# Sequence changes in a designed minibinder against a DUF6690 domain-containing protein

The target was a DUF6690 domain-containing protein from Planctomycetota, possibly one domain of it, and the binder was a 65-residue minibinder.

Target sequence: MRRWPRVSTGMPHPQLQGYRVSLVSGTNLGDVAGSLTYFFNARQQVQRITLRGTTGDPGALASLLASRFHFVRRLTNDPGLVCYESVDSHNRTNGTLKIRTAHTIDASRPYTRFEVDLVIDRPEW

Starting design: MEFLILIIKQGLSEEELKKKIKKIFGLEPVEIKMLSPKNALVVFKLSKLTKKDIERIFKKFSKEN

The predicted pose of the binder on its target:
């Protein structure tokens, strides 16, 4: 079993406990490397999921989120940033996916071409 | 809204992964999308995923990686 210390969040429940999983990329362009963290409410149910990492091809992740979780692309003023957002039935944001072309490109490490920041949030009032 | 799990697996086909996850969770995932031979996106309904479920599945797959 892999255990991680509690991680802080930038969302409304700052004392949420988390379970962090390190993701190790392989040699495939679609691999995601970084940190996947699950945050739990007082009932031990997952309340928030975050993914922070890199990938060589974010297409499958973005496609799944768009088709399954109704993430919609949102225009930005930053040409290097692609932003997706999901909303609940009351039009309140409950998820974001940000994909940024990495500042420094390493041709020997193609799986680091894009930085990915995902938040899926289900606050318990 | 449905929760997203990214699970690293090694040497498992999509079908083997589905069977293993069903055994561990007692539930069938809504969708599995293979990102690579070693990475899969697994989607579950929000209300059915607990801390114990997360710990159990990652403990199992961590030993095989």

Every structure and every outcome below was computed by a prediction model; no binding was measured.

The target site combined a helix carrying A60, L61, L64, R68 and F69 with strands carrying Y19, V21, Y38, F40 and I49, and with loops around N28, D31 and V46. It was largely greasy, with charge at D31, R68 and R122. In the starting design, the binder's strand 1 (around residues 3 to 8) lay near Y38, V46 and F69. Strands 2 and 3 faced the target's helix and the D31 loop, and helix 2 (from about residue 51) covered Y19, V21, Y38 and F40.

## 1. L to I at position 41

The first mutation replaced L41, on strand 3, with isoleucine. The new design ranked higher than the starting design and became the best design so far. L41 had packed against the target's L61 and L64, and I41 kept both contacts, while the binder's K33 lost its contact with L64. The two side chains are equally greasy and equal in size, so the contacts did not explain the gain.

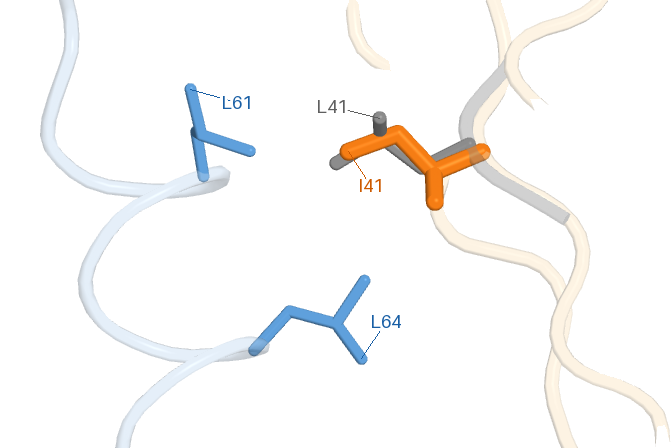
Close-up of L41I with the target's L61 and L64; the old side chain is gray, the new one orange and the target's residues blue. Dashes in these pictures mark polar contacts in a single prediction; the text goes by what most predictions agree on, which may be fewer bonds.

## 2. I to Q at position 5

I5, in strand 1, was mutated to glutamine. This was predicted to impair binding severely, and the design was not carried forward. I5 had made only light contact with the target's Y38, and Q5 could not be placed with confidence. A likely reason is that glutamine put a polar amide where a greasy side chain had been.

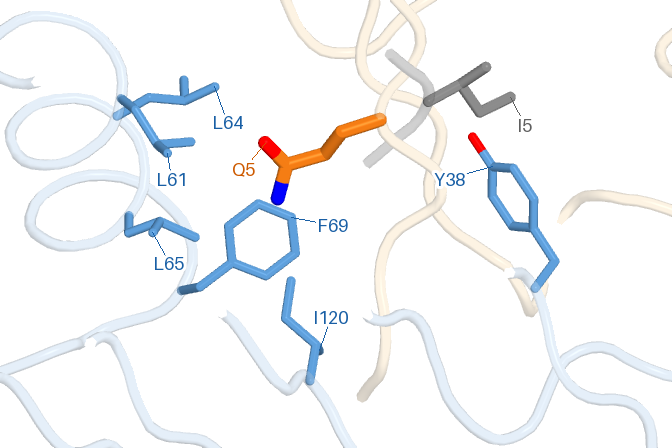
Close-up of I5Q, the variant laid onto the earlier design's pose, with the target's Y38, L61, L64, L65, F69 and I120.

## 3. F to Y at position 3

F3, near the start of strand 1, became tyrosine. The design scored above the best design so far and replaced it. F3 had lightly touched the target's V46 and F69, whereas Y3 lay against R68 and F69. The added hydroxyl may have suited the charged R68 better than a bare ring did. The whole pose shifted, however: K9 gained a hydrogen bond to the backbone of V24, and K51 lost a backbone pairing with Q44. The gain may therefore not belong to residue 3 alone.

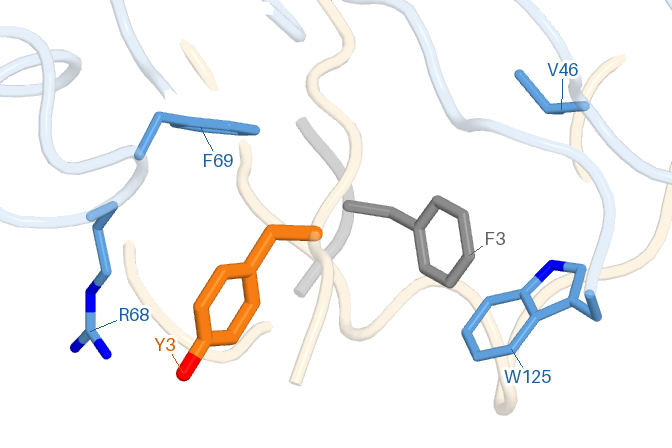
Close-up of F3Y with the target's V46, R68, F69 and W125.

## 4. N to Q at position 39, E to I at position 55

Two mutations were made together, N39Q on strand 3 and E55I on helix 2. The pair was predicted to strengthen binding, and both were carried forward in a new best design. N39 had packed on the target's D31 and hydrogen-bonded to the backbone of V32; Q39 kept that bond and packed on V32 instead. Residue 55 touched Y19 before and after. Isoleucine, being greasy, probably suited that aromatic ring better than a charged glutamate, but the two effects could not be separated.

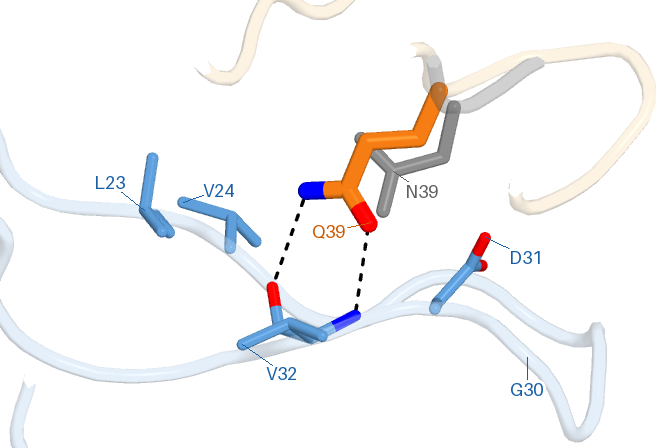
Close-up of N39Q with the target's L23, V24, G30, D31 and V32.

## 5. F to L at position 58

On helix 2, F58 was changed to leucine. The result ranked far lower, and the best design so far stood. L58 still reached the same three target residues as F58, namely Y19, V21 and Y38. Around it, though, I54 lost its contacts with Y19 and Y38, and L6 lost Y38. Leucine is smaller and has no aromatic ring, so it probably filled this tyrosine-lined patch less well.

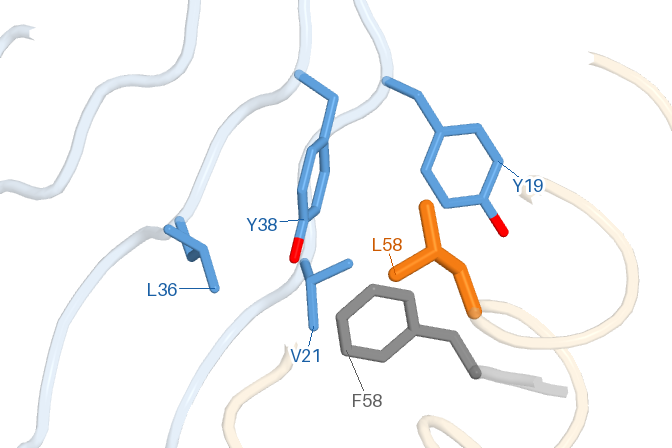
Close-up of F58L with the target's Y19, V21, L36 and Y38.

## 6. K to Y at position 33, Q to V at position 39

This design paired K33Y on strand 2 with Q39V on strand 3. Together they were computed to be strongly unfavorable, and neither was kept. K33 had packed on the target's A60 and L64; Y33 packed on L64 and R68 and hydrogen-bonded to R68. V39 touched D31 but lost the hydrogen bond to the backbone of V32, which a valine side chain cannot make. That loss may have contributed, as may the loss of Y3's contacts with R68 and F69, but the two mutations were not tested apart.

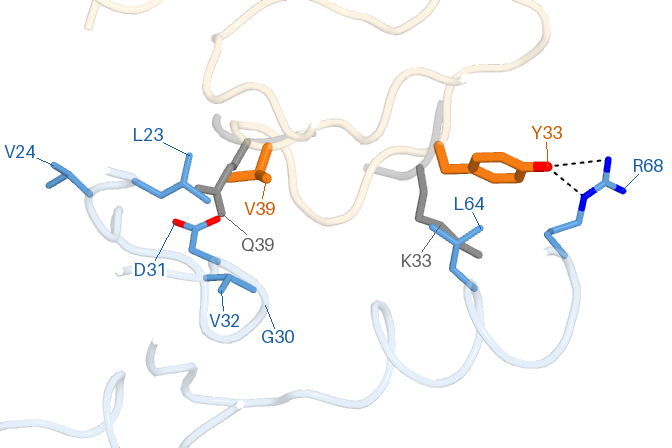
Close-up of K33Y and Q39V with the target's L23, V24, G30, D31, V32, L64 and R68.

## 7. I to K at position 7, M to V at position 34

I7 on strand 1 became lysine, and M34 on strand 2 became valine. The double mutant scored far below the best design so far and was dropped. I7 had packed on the target's L23 and L36, while M34 had only brushed A60; neither replacement held a steady contact. The pose also shifted, and I5 lost its backbone hydrogen bond to Y38. A charged lysine is a poor match for two leucines, which may account for much of the damage, though M34V was not isolated.

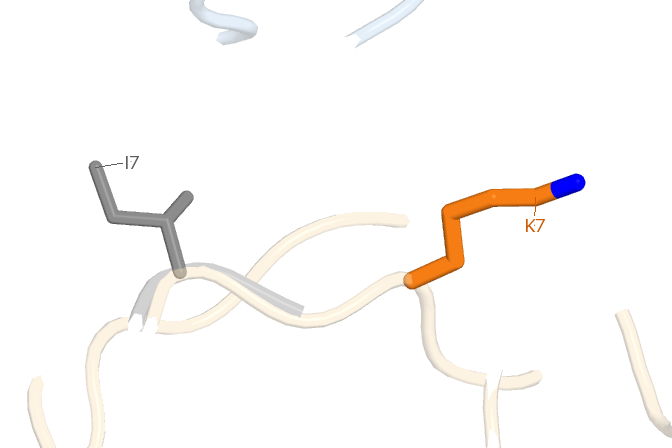
Close-up of I7K, the old binder laid onto the new pose, with no target residue close enough to be drawn.

## 8. I to L at position 7

Position 7 was mutated again, this time from isoleucine to leucine. The design scored level with the best design so far, which was retained. L7 kept the contacts with the target's L23 and L36 and added one with V32. The swap exchanged one greasy side chain for another of the same size, which fits the unchanged prediction.

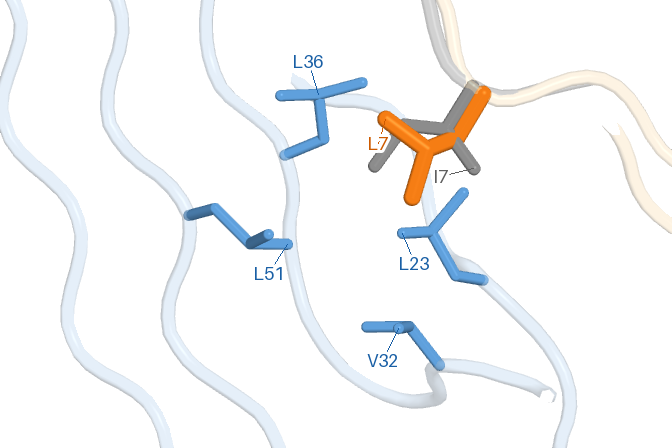
Close-up of I7L with the target's L23, V32, L36 and L51.

## 9. Y to D at position 3

Y3, on strand 1, was replaced with aspartate. Predicted binding was essentially unchanged, and Y3 stayed in the best design so far. Y3 had packed on the target's R68 and F69; D3 formed a salt bridge with R68 and still touched F69. The attraction between opposite charges probably made up for the lost aromatic ring.

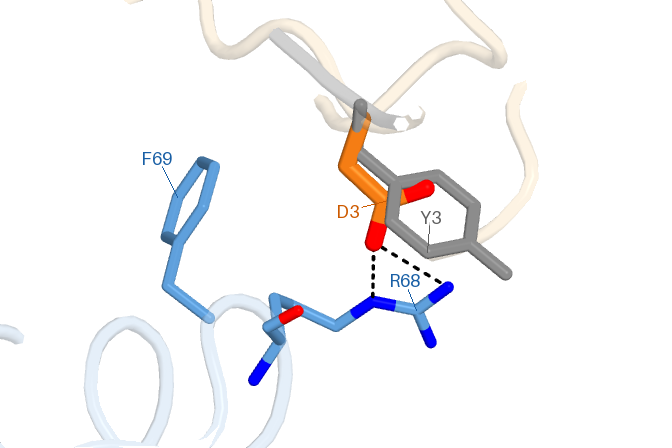
Close-up of Y3D with the target's R68 and F69.

## 10. L to P at position 46, F to Y at position 58

L46P, in a loop, was combined with F58Y on helix 2. The pair ranked about equal to the best design so far and was not adopted. L46 had packed on the target's V46 and R122, and P46 only grazed R122. Y58 kept V21 and Y38, lost Y19 and gained a hydrogen bond to Y38. Tyrosine retains the aromatic ring, which may be why this change was tolerated, although either mutation could have masked the other.

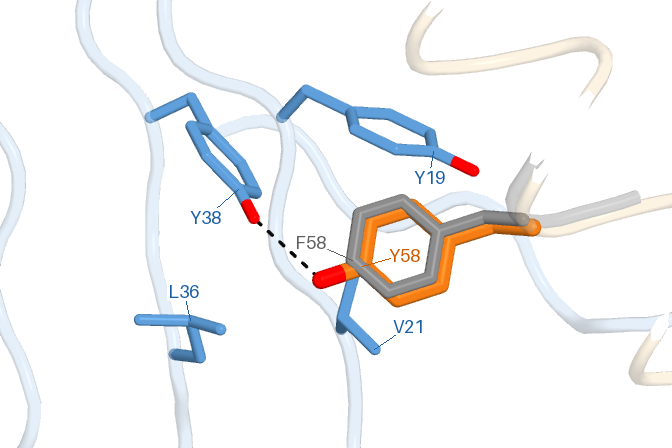
Close-up of F58Y with the target's Y19, V21, L36 and Y38.

## 11. L to F at position 6

L6 in strand 1 was mutated to phenylalanine. The change was predicted to weaken binding greatly, and L6 remained. Both side chains packed on the target's Y38, but with F6 in place the helix 2 residues I54 and F58 lost their contacts with Y38, and I54 also lost Y19. The larger ring probably crowded its neighbors.

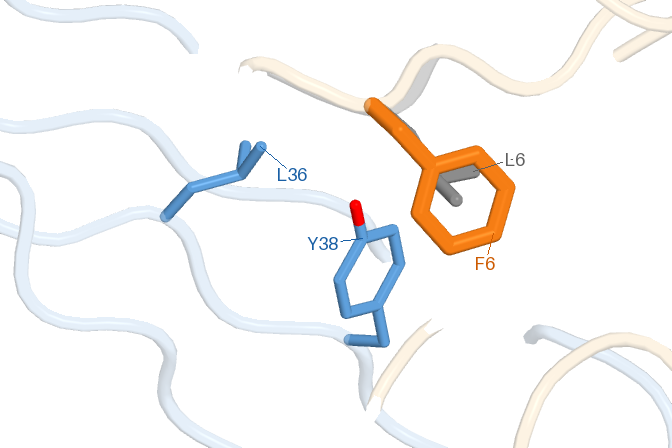
Close-up of L6F with the target's L36 and Y38.

## 12. Y to W at position 3, K to N at position 51

Y3W on strand 1 was tried with K51N on helix 2. This design ranked lower, and the best design so far was unchanged. W3 kept the target's R68 and F69 and added a hydrogen bond to the backbone of R68. N51 kept F40 and its hydrogen bond to Q44 but no longer packed on Q44, perhaps because asparagine is shorter. Elsewhere, L46 lost V46 and I54 lost Y19. Which mutation was responsible could not be told.

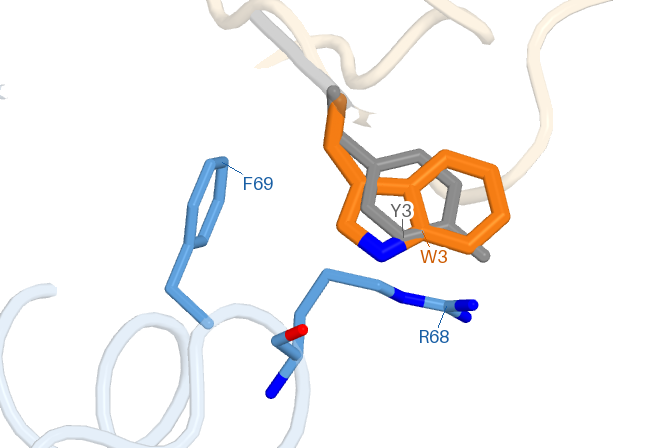
Close-up of Y3W with the target's R68 and F69.

## 13. L to F at position 4

L4, another strand 1 residue, became phenylalanine. The design scored far below the best design so far and was set aside. F4 held L4's contact with the target's V46 and gained I49, yet M1 lost R122 and L46 lost V46. The bulkier ring may have cost more around it than it gained.

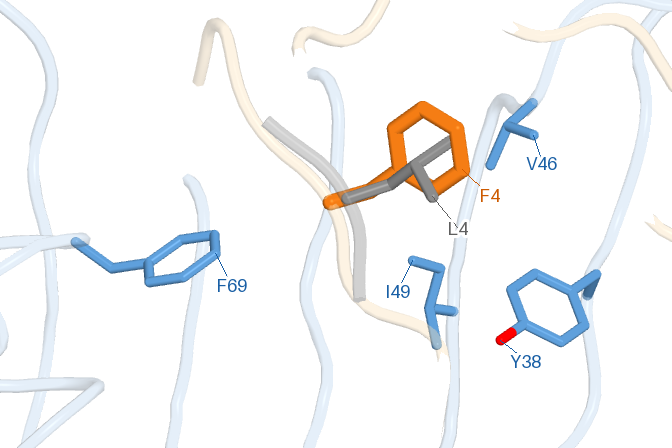
Close-up of L4F with the target's Y38, V46, I49 and F69.

## 14. L to Y at position 6

L6 was mutated once more, now to tyrosine. Binding was predicted to be much impaired, so leucine stayed. Y6 still packed on the target's Y38, while I54 lost Y19, K51 lost F40 and L46 lost V46. As with phenylalanine here, the size of the ring is the likely problem.

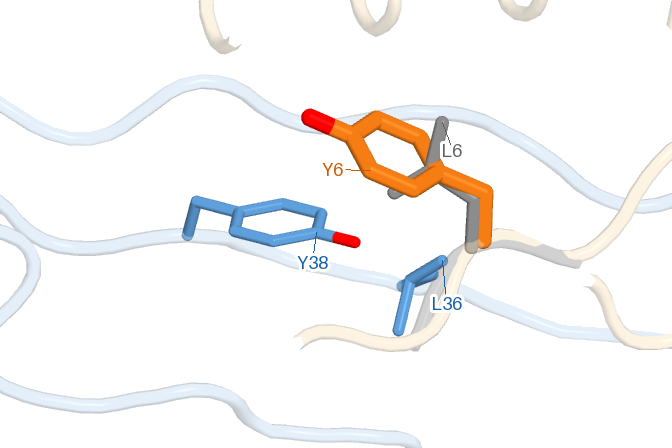
Close-up of L6Y with the target's L36 and Y38.

## 15. V to L at position 43

V43, on strand 3, was changed to leucine. The mutation was computed to be highly unfavorable and was not carried forward. L43 kept the target's L64 and added R68, but I41 lost L61, L6 lost Y38 and I54 lost Y19. Even this small increase in size seems to have disturbed the packing nearby.

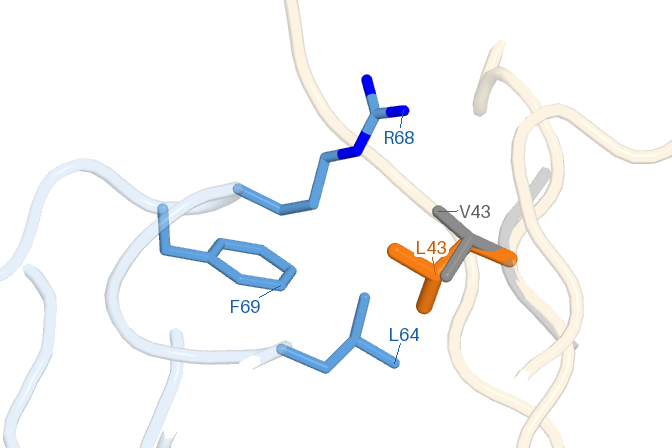
Close-up of V43L with the target's L64, R68 and F69.

## 16. L to I at position 4, L to R at position 35

L4I on strand 1 was joined with L35R on strand 2. The pair scored below the best design so far, which was kept. I4 retained the target's V46 and added Y38 and I49. Both L35 and R35 made only light contacts, R35 near N28, G30, D57 and A60. I54 lost Y19. The contacts gave no clear reason for the decline, and the two mutations were not separated.

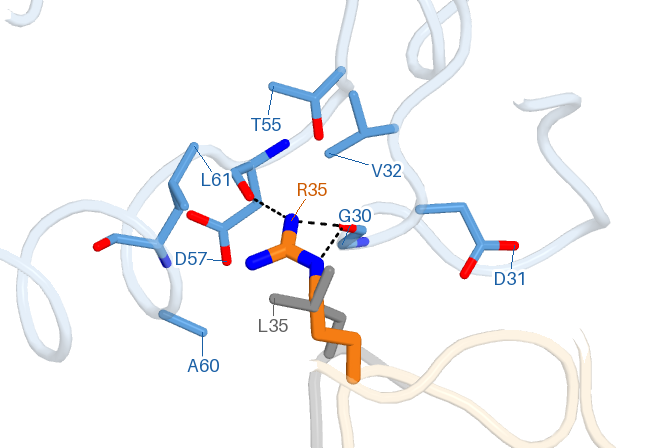
Close-up of L35R with the target's G30, D31, V32, T55, D57, A60 and L61.

## The final design

The best design overall was the one from design 4, carrying F3Y, N39Q, L41I and E55I. It was predicted to bind far better than the starting design.

Final design: MEYLILIIKQGLSEEELKKKIKKIFGLEPVEIKMLSPKQAIVVFKLSKLTKKDIIRIFKKFSKEN

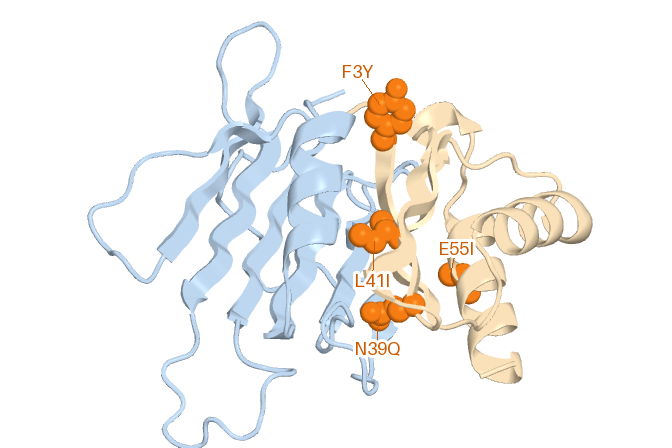
The whole final complex, with the target pale blue, the binder pale orange and the side chains that differ from the start shown as orange spheres.

## What this target wants from a binder

The predictions favor a greasy core with polar contacts at its edges. On strand 1, position 7 needs a greasy side chain against L23 and L36, where isoleucine and leucine served equally; lysine there fell in a pair. Position 5 should also stay greasy, since glutamine was heavily penalized. Position 6 favors leucine over larger aromatic rings, and position 4 did poorly with phenylalanine.

Position 3, beside R68 and F69, is more forgiving: tyrosine and aspartate ranked alike, and tryptophan was tested only alongside another mutation. On strand 3, isoleucine suits position 41 against L61 and L64, and valine suits position 43 better than leucine. A side chain at position 39 that can hydrogen-bond to the backbone of V32 appears useful, though that evidence comes from paired mutations.

On helix 2, position 58 wants an aromatic ring against V21 and Y38. Phenylalanine served well, tyrosine was tolerated within a pair, and leucine was not. Isoleucine at position 55, against Y19, came with a gain that it shared with N39Q. Above all, the predictions advise against polar or charged groups in the greasy core and against added bulk at positions 4, 6 and 43, even where the mutated residue keeps its own contacts.